Client: The target is Mini-ribonuclease 3 from Bacillales, an RNA-processing enzyme, and the site is a largely helical patch of its surface.

The target sequence is: MERVSKVIDPVISPVVPTDVPINMLSPVVLAYVGDAVFEIYIRQRLVAGFNRKPHELHRAATGYVSAAAQAKLLERWVPLLSEEEADIVRRGRNTKSGQPPKNADPADYRHATALECLVGHLYYHGQKERLEQLMDLAFVTNKQD

The starting minibinder, 82 residues long, is: SLDEYAEILIEIMKRLNKISNKHPQFAEDVRAIRKLVNPAMRLVVNMALPGREPPEKIKELKELIKGAIKKLKDLERRVAGQ

A model of the two together, with the target as the first chain:
């Protein structure tokens, strides 16, 4: 039986066709989708450990999906981006978005939105291998100060 | 350690990206090195997943890294000789 949720790992699921050409999707719309794509990717990797209890999985996921965590991940991505990808990030960072949560640093929120914009872009353009490569960097452990 | 391998691979990825952007004539050489780096990073990530023990594939990871470093150093010498 298929899952009730339609949000699934982009490396498995094809993109649903859009009435608007993919190239015309705004950075805000790309980030909207990219938020879900990012989260399902993280959750599936955490579940791969099988022996984790749900509350441990939730706690672990929080450390990856927060605006601060995503901003740090984007810093890791920046030197690895093509010019096209860097442009997408820049457009996402410069877009008008909703107000950040009160507890979020506004710069972190803007950078997290930029990251999600690129994730959404890669998802819609079927760049599954590239998306996976960048997303996997979330799991490369670097000591954080 | 696993963290050290990850840092090495990220550095290789950064240097490959720089060559790819600045010296497009070496695109095939960059692609050949990425064929070693990408599987190596996948091994690192799979071994680093929360709750997992390091798999027996550490030897394979080391060989991929050694090969990638050797090819990168050779490529960088050729780029510098331009």
């Amino acid at each position: 039986m298929e899952r009730v949720s339609k949000v699934i790992d982009p490396v498995i699921s094809p993109v649903v066709p859009t009435d608007v050409p993919i190239n015309m999707l705004s950075p805000v719309v790309l980030a909207y989708v990219g938020d879900a794509v990012f989260e399902i990717y993280i959750r599936q990797r955490l579940v791969a450990g099988f022996n984790r209890k749900p509350h441990e999985l939730h706690r672990a996921a929080t450390g990856y999906v927060s605006a601060a965590a995503q901003a740090k991940l984007l810093e890791r991505w920046v030197p690895l981006l093509s010019e096209e990808e860097a442009d997408i990030v820049r457009r996402g960072r410069n877009t008008k978005s909703g107000q950040p949560p009160k507890n979020a640093d506004p710069a972190d929120y803007r950078h997290a939105t930029a990251l999600e914009c690129l994730v959404g872009h890669l998802y819609y353009h079927g760049q599954k291998e590239r998306l996976e490569q960048l997303m996997d960097l979330a799991f490369v452990t670097n000591k954080q100060d | 350690s696993l963290d050290e391998y990850a840092e090495i691979l990220i550095e290789i990825m950064k240097r490959l990206n720089k060559i790819s952007n600045k010296h497009p004539q070496f695109a095939e050489d960059v692609r050949a090195i990425r064929k070693l780096v990408n599987p190596a990073m996948r091994l690192v990530v799979n071994m680093a997943l929360p709750g997992r023990e390091p798999p027996e594939k550490i030897k394979e990871l080391k060989e991929l890294i050694k090969g990638a470093i050797k090819k990168l150093k050779d490529l960088e010498r050729r780029v510098a000789g331009q």

How do they meet?

Consultant: Every structure and outcome here is computed, and none comes from measurement. Binder helix 1 lies against target P79, L80, L137 and V140, while helix 2 meets target F139 and a charged patch formed by R45, E132 and D136. Each candidate carries mutations in the binder and is compared with the parent sequence, the best design so far.

Client: What does E7T/K14W do? Binder E7 grazes target N142, and K14 rests on target P79 and L80.

Consultant: It is computed to be unfavorable. T7 has no lasting contact and W14 keeps only target P79, although binder N46 gains a hydrogen bond to target R45. A rigid ring may follow this surface less well than lysine's flexible chain.

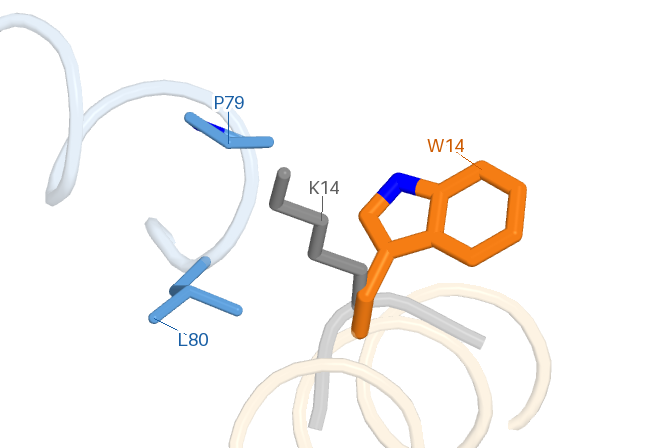
K14W beside target P79 and L80, with the old side chain gray, the new one orange and target residues blue. In every panel, a dashed line is a polar contact in that particular model; the description keeps to bonds found in a majority of the models.

Client: And I10F/N17Y/M41I/L49D? Binder I10 touches target L137, and N17 contacts target L80 and hydrogen-bonds to the backbone of P79 and L81. Binder M41 brushes target L137 and V140, while L49 lies on target R45 and F139.

Consultant: This is predicted to destabilize the complex greatly. No reliable binding arrangement emerges, so contacts cannot explain it. Crowding by the rings or a charge in place of leucine could contribute.

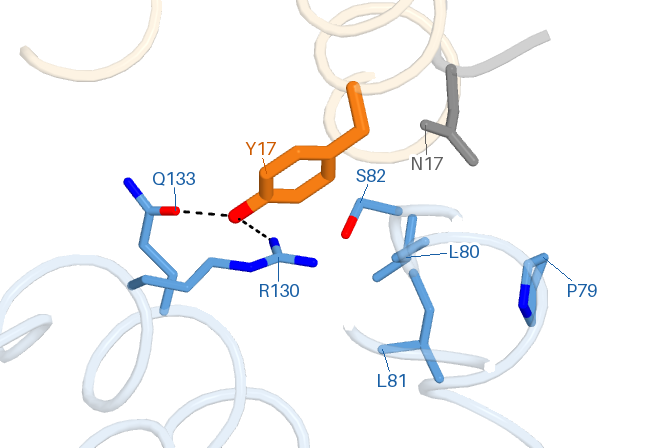
N17Y with target P79, L80, L81 and their neighbors.

Client: In V45M/R52W, the valine being replaced sits on target D136 and F139, and the arginine touches target A48 and bonds to its backbone. What happens?

Consultant: The pair is computed to be strongly unfavorable, and the binder cannot be placed with confidence. Added bulk is a possible cause, but neither mutation is isolated.

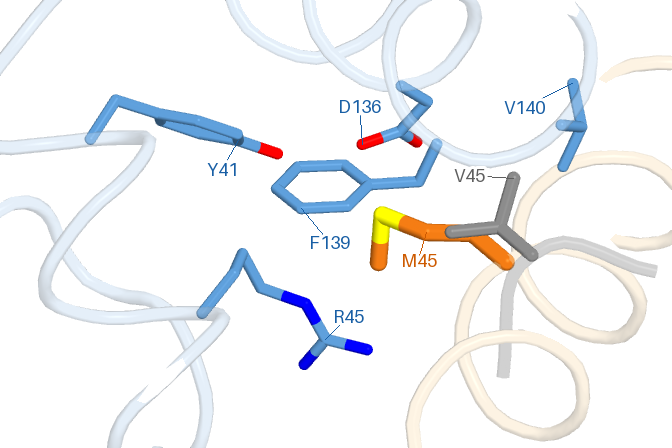
V45M among target Y41, R45, D136, F139 and V140.

Client: What about D3G/N17Q? Binder D3 skims target T141, and N17 bonds to the target backbone at P79 and L81.

Consultant: Predicted stability is essentially unchanged, so the parent sequence stays. G3 makes no steady contact, and Q17 lies against target L80 and L81 without the backbone bonds. A new hydrogen bond from binder N46 to target R45 may offset that loss.

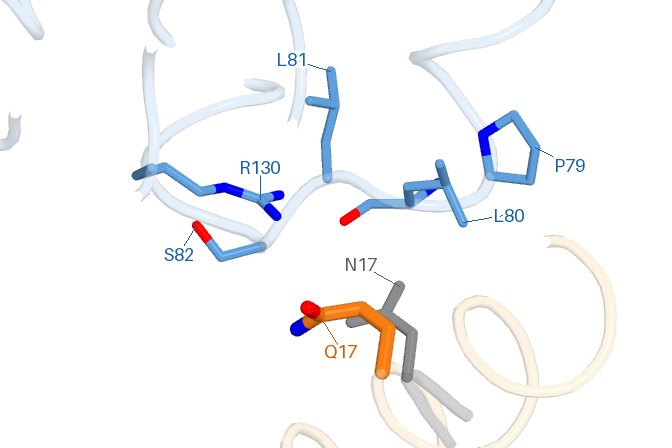
N17Q near target P79, L80, L81, S82 and R130.

Client: M41E/R42Q changes a methionine lightly touching target L137 and V140, and an arginine salt-bridged to target E132 and D136. How does it fare?

Consultant: It is predicted to destabilize the complex severely, leaving no trustworthy pose. Removing a positive charge and adding a negative one plausibly clashes with this acidic stretch of the target.

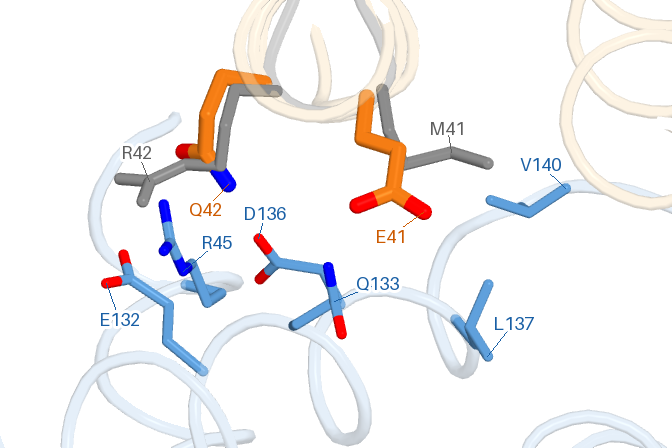
M41E/R42Q laid onto the earlier design's pose, with target E132, D136, L137 and V140.

Client: How about E7D/N17F, given binder E7's faint contact with target N142 and N17's bonds to the target backbone?

Consultant: That candidate is computed to be unfavorable. D7 holds no contact, while F17 spreads over target L80, L81, S82 and R130. A phenyl ring cannot make asparagine's hydrogen bonds, and wider contact apparently fails to compensate.

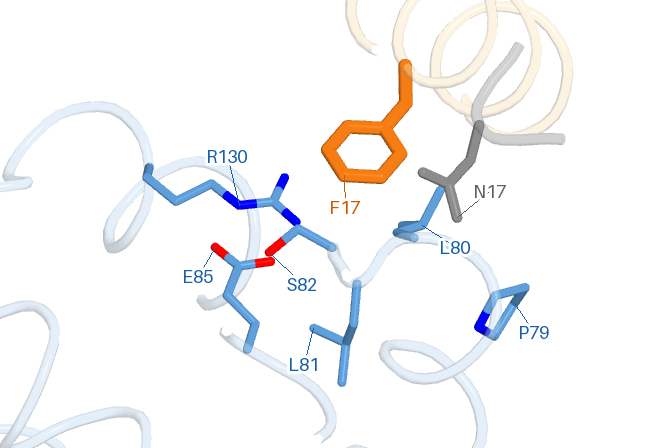
N17F with nearby target residues, including L80, L81, S82 and R130.

Client: And N17F/R42K? Here binder N17 starts with its backbone bonds, and R42 with bridges to target E132 and D136.

Consultant: These mutations are predicted to destabilize the complex. F17 touches target L80, L81 and S82, and K42 bridges only to target E132. Arginine's broad charged group probably spans both acids better, though N17F may share the blame.

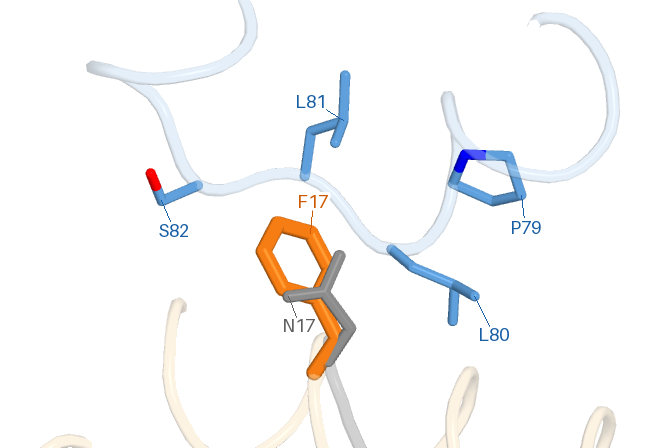
N17F alongside target P79, L80, L81 and S82.

Client: What of D3Y/V45R? Binder D3 just reaches target T141, and V45 rests on target D136 and F139.

Consultant: It is computed to be about neutral and is not kept. Y3 touches target N142, and the new arginine bridges to target E132 and D136. Binder E7 also pairs with target R76, and binder V44 meets target V140. Repulsion between the new arginine and the target's own R45 may cancel these gains.

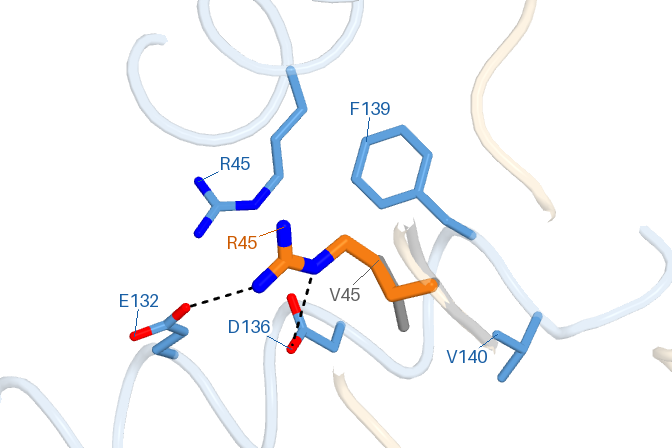
V45R with target R45, E132, D136, F139 and V140.

Client: A6F/V45N replaces an alanine against target V140 and that same valine on target D136 and F139. What is the result?

Consultant: A large destabilization is predicted, with no dependable pose to interpret. Phenylalanine may overfill alanine's space, and polar asparagine may suit target F139 poorly.

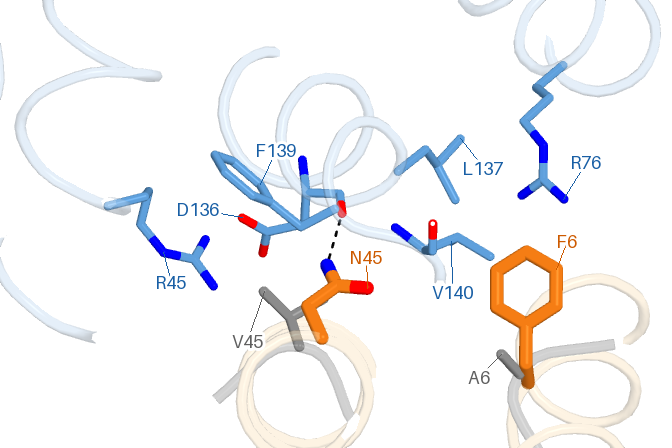
A6F/V45N with target residues including D136, L137, F139 and V140.

Client: What about R34Y/R52M? Binder R34 has no steady partner, and R52 touches target A48 and bonds to its backbone.

Consultant: This is computed to be strongly favorable and becomes the parent sequence. Y34 lies against target Q133, M52 against target A48 and G49, and binder N46 hydrogen-bonds to target R45. The tyrosine ring may usefully extend the interface, but the two mutations' shares cannot be separated.

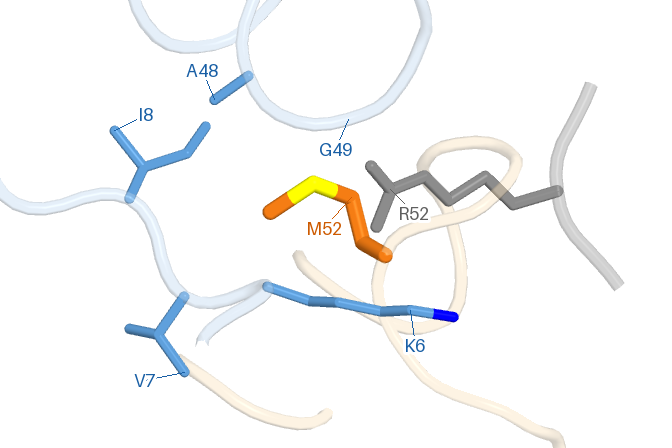
R52M near target I8, A48 and G49, with the old binder laid onto the new pose.

Client: From that parent sequence, what does K14E/M52R do? Binder K14 touches target P79 and L80, and M52 touches target A48 and G49.

Consultant: Predicted stability hardly moves, and the candidate is set aside. E14 keeps both contacts and adds a salt bridge to target R76, while binder R52 finds no steady partner. This hints that Y34 matters more than M52, unless E14 masks a loss.

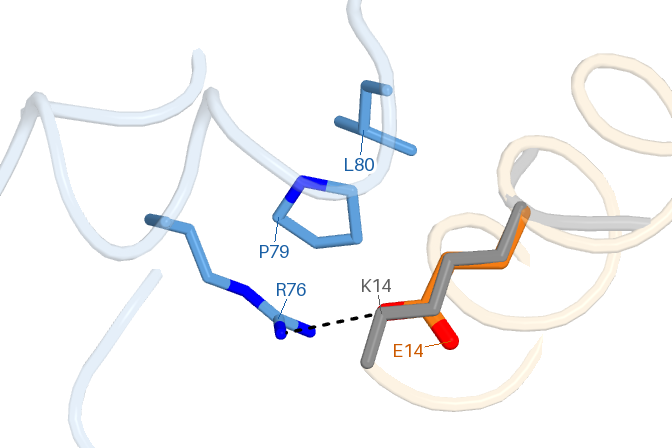
K14E beside target R76, P79 and L80.

Client: V44I/A48K alters two binder helix 2 residues with no lasting target contact. How does it compare?

Consultant: It is predicted to stabilize the complex, and both mutations are carried forward. I44 grazes target V140 and K48 forms a salt bridge with target D145, while binder M52 loosens against target G49. Longer side chains probably help by reaching previously unused surface.

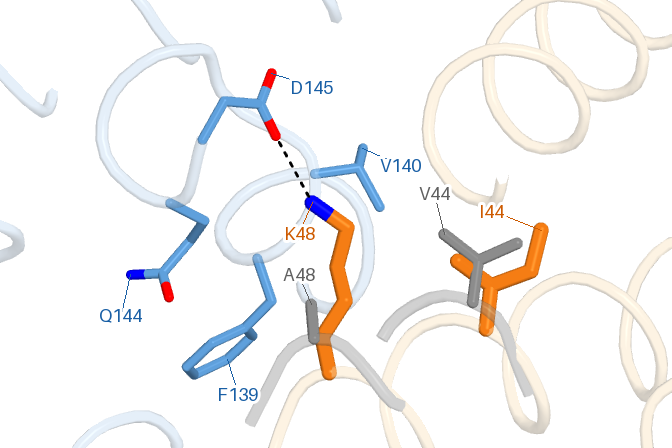
V44I/A48K with target F139, V140, Q144 and D145.

Client: And D3Y/R42L? Binder D3 is near the like-charged target D145. Binder R42 bridges target E132 and D136, close to target R45.

Consultant: The combination is computed to be highly unfavorable. Y3 rests on target K143, but L42 scarcely reaches target D136. Since D3Y also appears in a neutral candidate, the lost salt bridges are the likelier cause.

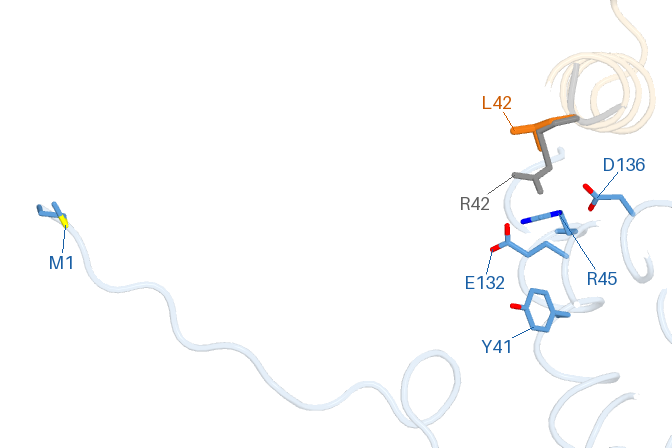
R42L among target Y41, R45, E132 and D136.

Client: What happens with N46D/P50S/M52R/D74E? In this parent sequence, binder N46 and D74 have no steady contacts, and P50 and M52 only brush target G49.

Consultant: Together they are computed to be favorable, giving a new parent sequence. D46 makes a salt bridge with target R45, S50 skims target G49 and F50, and binder I10 gains contact with target R76. Binder R52, in a loop, and E74, on helix 3, have no steady partners. The new charge pair is the most plausible contributor, though it is not isolated.

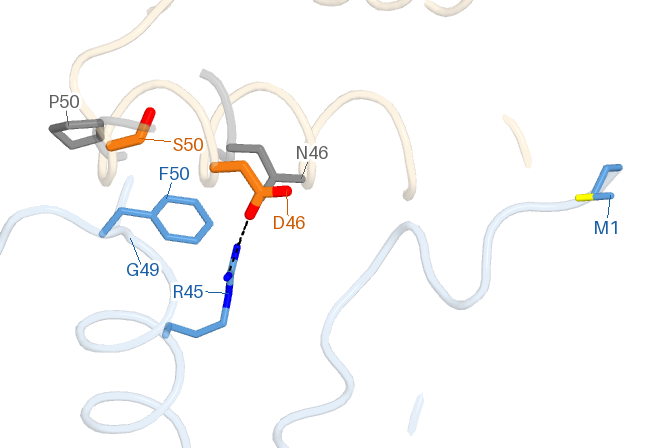
N46D/P50S with target M1, R45, G49 and F50.

Client: How about K14R/N17D/Y34L/L49V? Binder K14 lies on target P79 and L80, N17 bonds to the target backbone, Y34 meets target Q133, and L49 covers target R45 and F139.

Consultant: This set is predicted to destabilize the complex greatly. R14 and D17 keep only target L80, L34 hardly reaches target Q133, and V49 touches target L46, G49 and F139. Aspartate cannot donate hydrogen bonds to backbone carbonyls as asparagine can, which may be one of several losses.

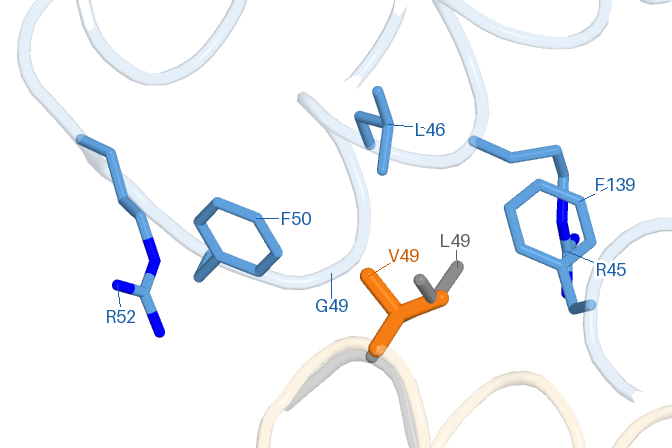
L49V with target residues including R45, L46, G49 and F139.

Client: What does E7Q/V45M give? Binder E7 now forms a salt bridge with target R76, and V45 sits on target D136 and F139.

Consultant: The computed effect is unfavorable. Q7 loses the bridge. M45 adds target R45 to valine's contacts, and binder I44 and K48 engage target V140, but binder A6 leaves V140 and D46 loses its salt bridge. The longer methionine may shift its neighbors out of position.

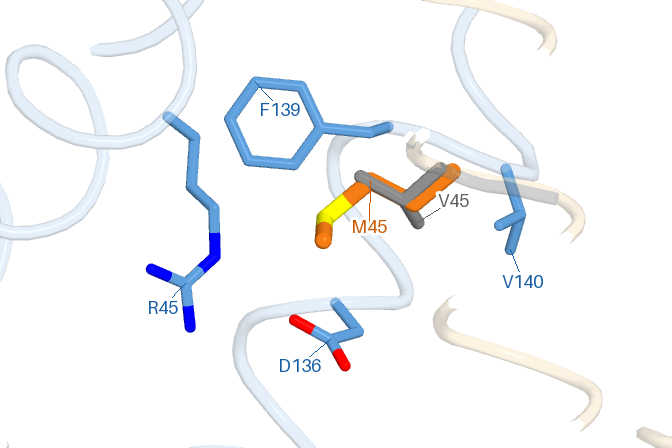
V45M beside target R45, D136, F139 and V140.

Client: And E7K/I10Q, where binder E7 pairs with target R76, and I10 touches target R76 and L137?

Consultant: Destabilization of the complex is predicted. K7 only grazes target N142 and D145, and Q10 retains just target L137. Both let go of target R76, suggesting that an acid beside a hydrophobic residue suits that arginine better.

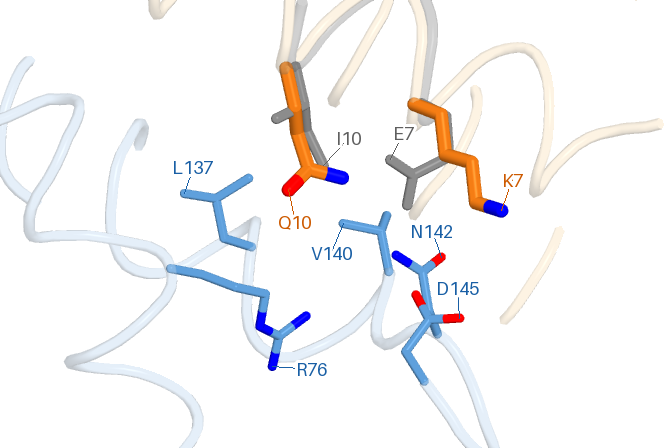
E7K/I10Q with target R76, L137, V140, N142 and D145.

Client: What about R42H/L49Y? Binder R42 bridges target E132 and D136 and hydrogen-bonds to target Y41, while L49 rests on target R45 and F139.

Consultant: It is computed to be unfavorable. H42 hydrogen-bonds to target E132, and Y49 keeps target F139 and bonds to target Y64. Binder I44 gains contact with target V140, while I10 loses target R76. The new hydrogen bonds probably cannot replace arginine's salt bridges.

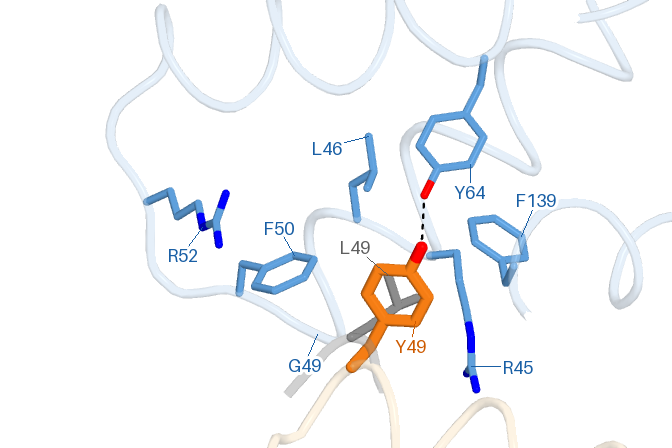
L49Y with target residues including R45, Y64 and F139.

Client: Which design is best overall?

Consultant: The one carrying R34Y/V44I/N46D/A48K/P50S/D74E, with position 52 back at arginine. It is computed to be far more favorable than the start, and its interface is predicted with confidence.

Its sequence is: SLDEYAEILIEIMKRLNKISNKHPQFAEDVRAIYKLVNPAMRLIVDMKLSGREPPEKIKELKELIKGAIKKLKELERRVAGQ

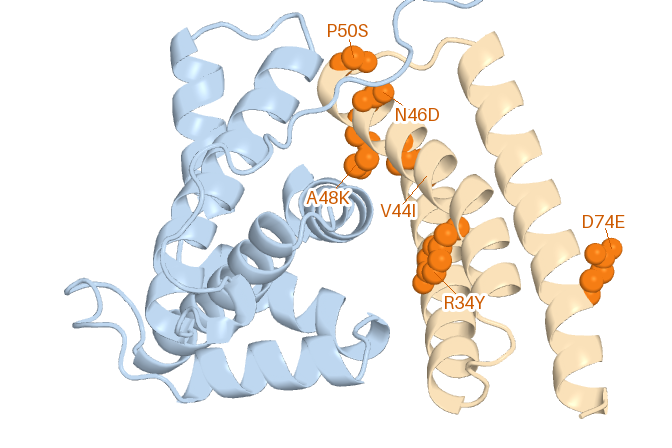
The final complex, with the target pale blue, the binder pale orange and side chains that differ from the start as orange spheres.

Client: So what does this target want from a binder?

Consultant: The predictions favor modestly sized hydrophobic side chains at the center: binder A6 and M41 on target V140, I10 on target L137, M13 on target L80, and V45 and L49 on target F139. Around them they favor complementary charges, most clearly binder R42 across target E132 and D136, along with E7 facing target R76 and D46 facing target R45. Binder N17 bonds to the target backbone, although glutamine appears tolerated, and Y34 and N38 meet target Q133. Binder K48 ends up against target V140, so its earlier salt bridge may be dispensable.

The predictions argue against replacing binder R42 or L49, or placing aromatic rings at binder positions 6, 10, 14 and 17. These are inferences, since every candidate combines mutations. Extra contacts alone do not ensure a predicted gain: the favored candidates recruit idle positions while keeping the existing hydrophobic center and salt bridges.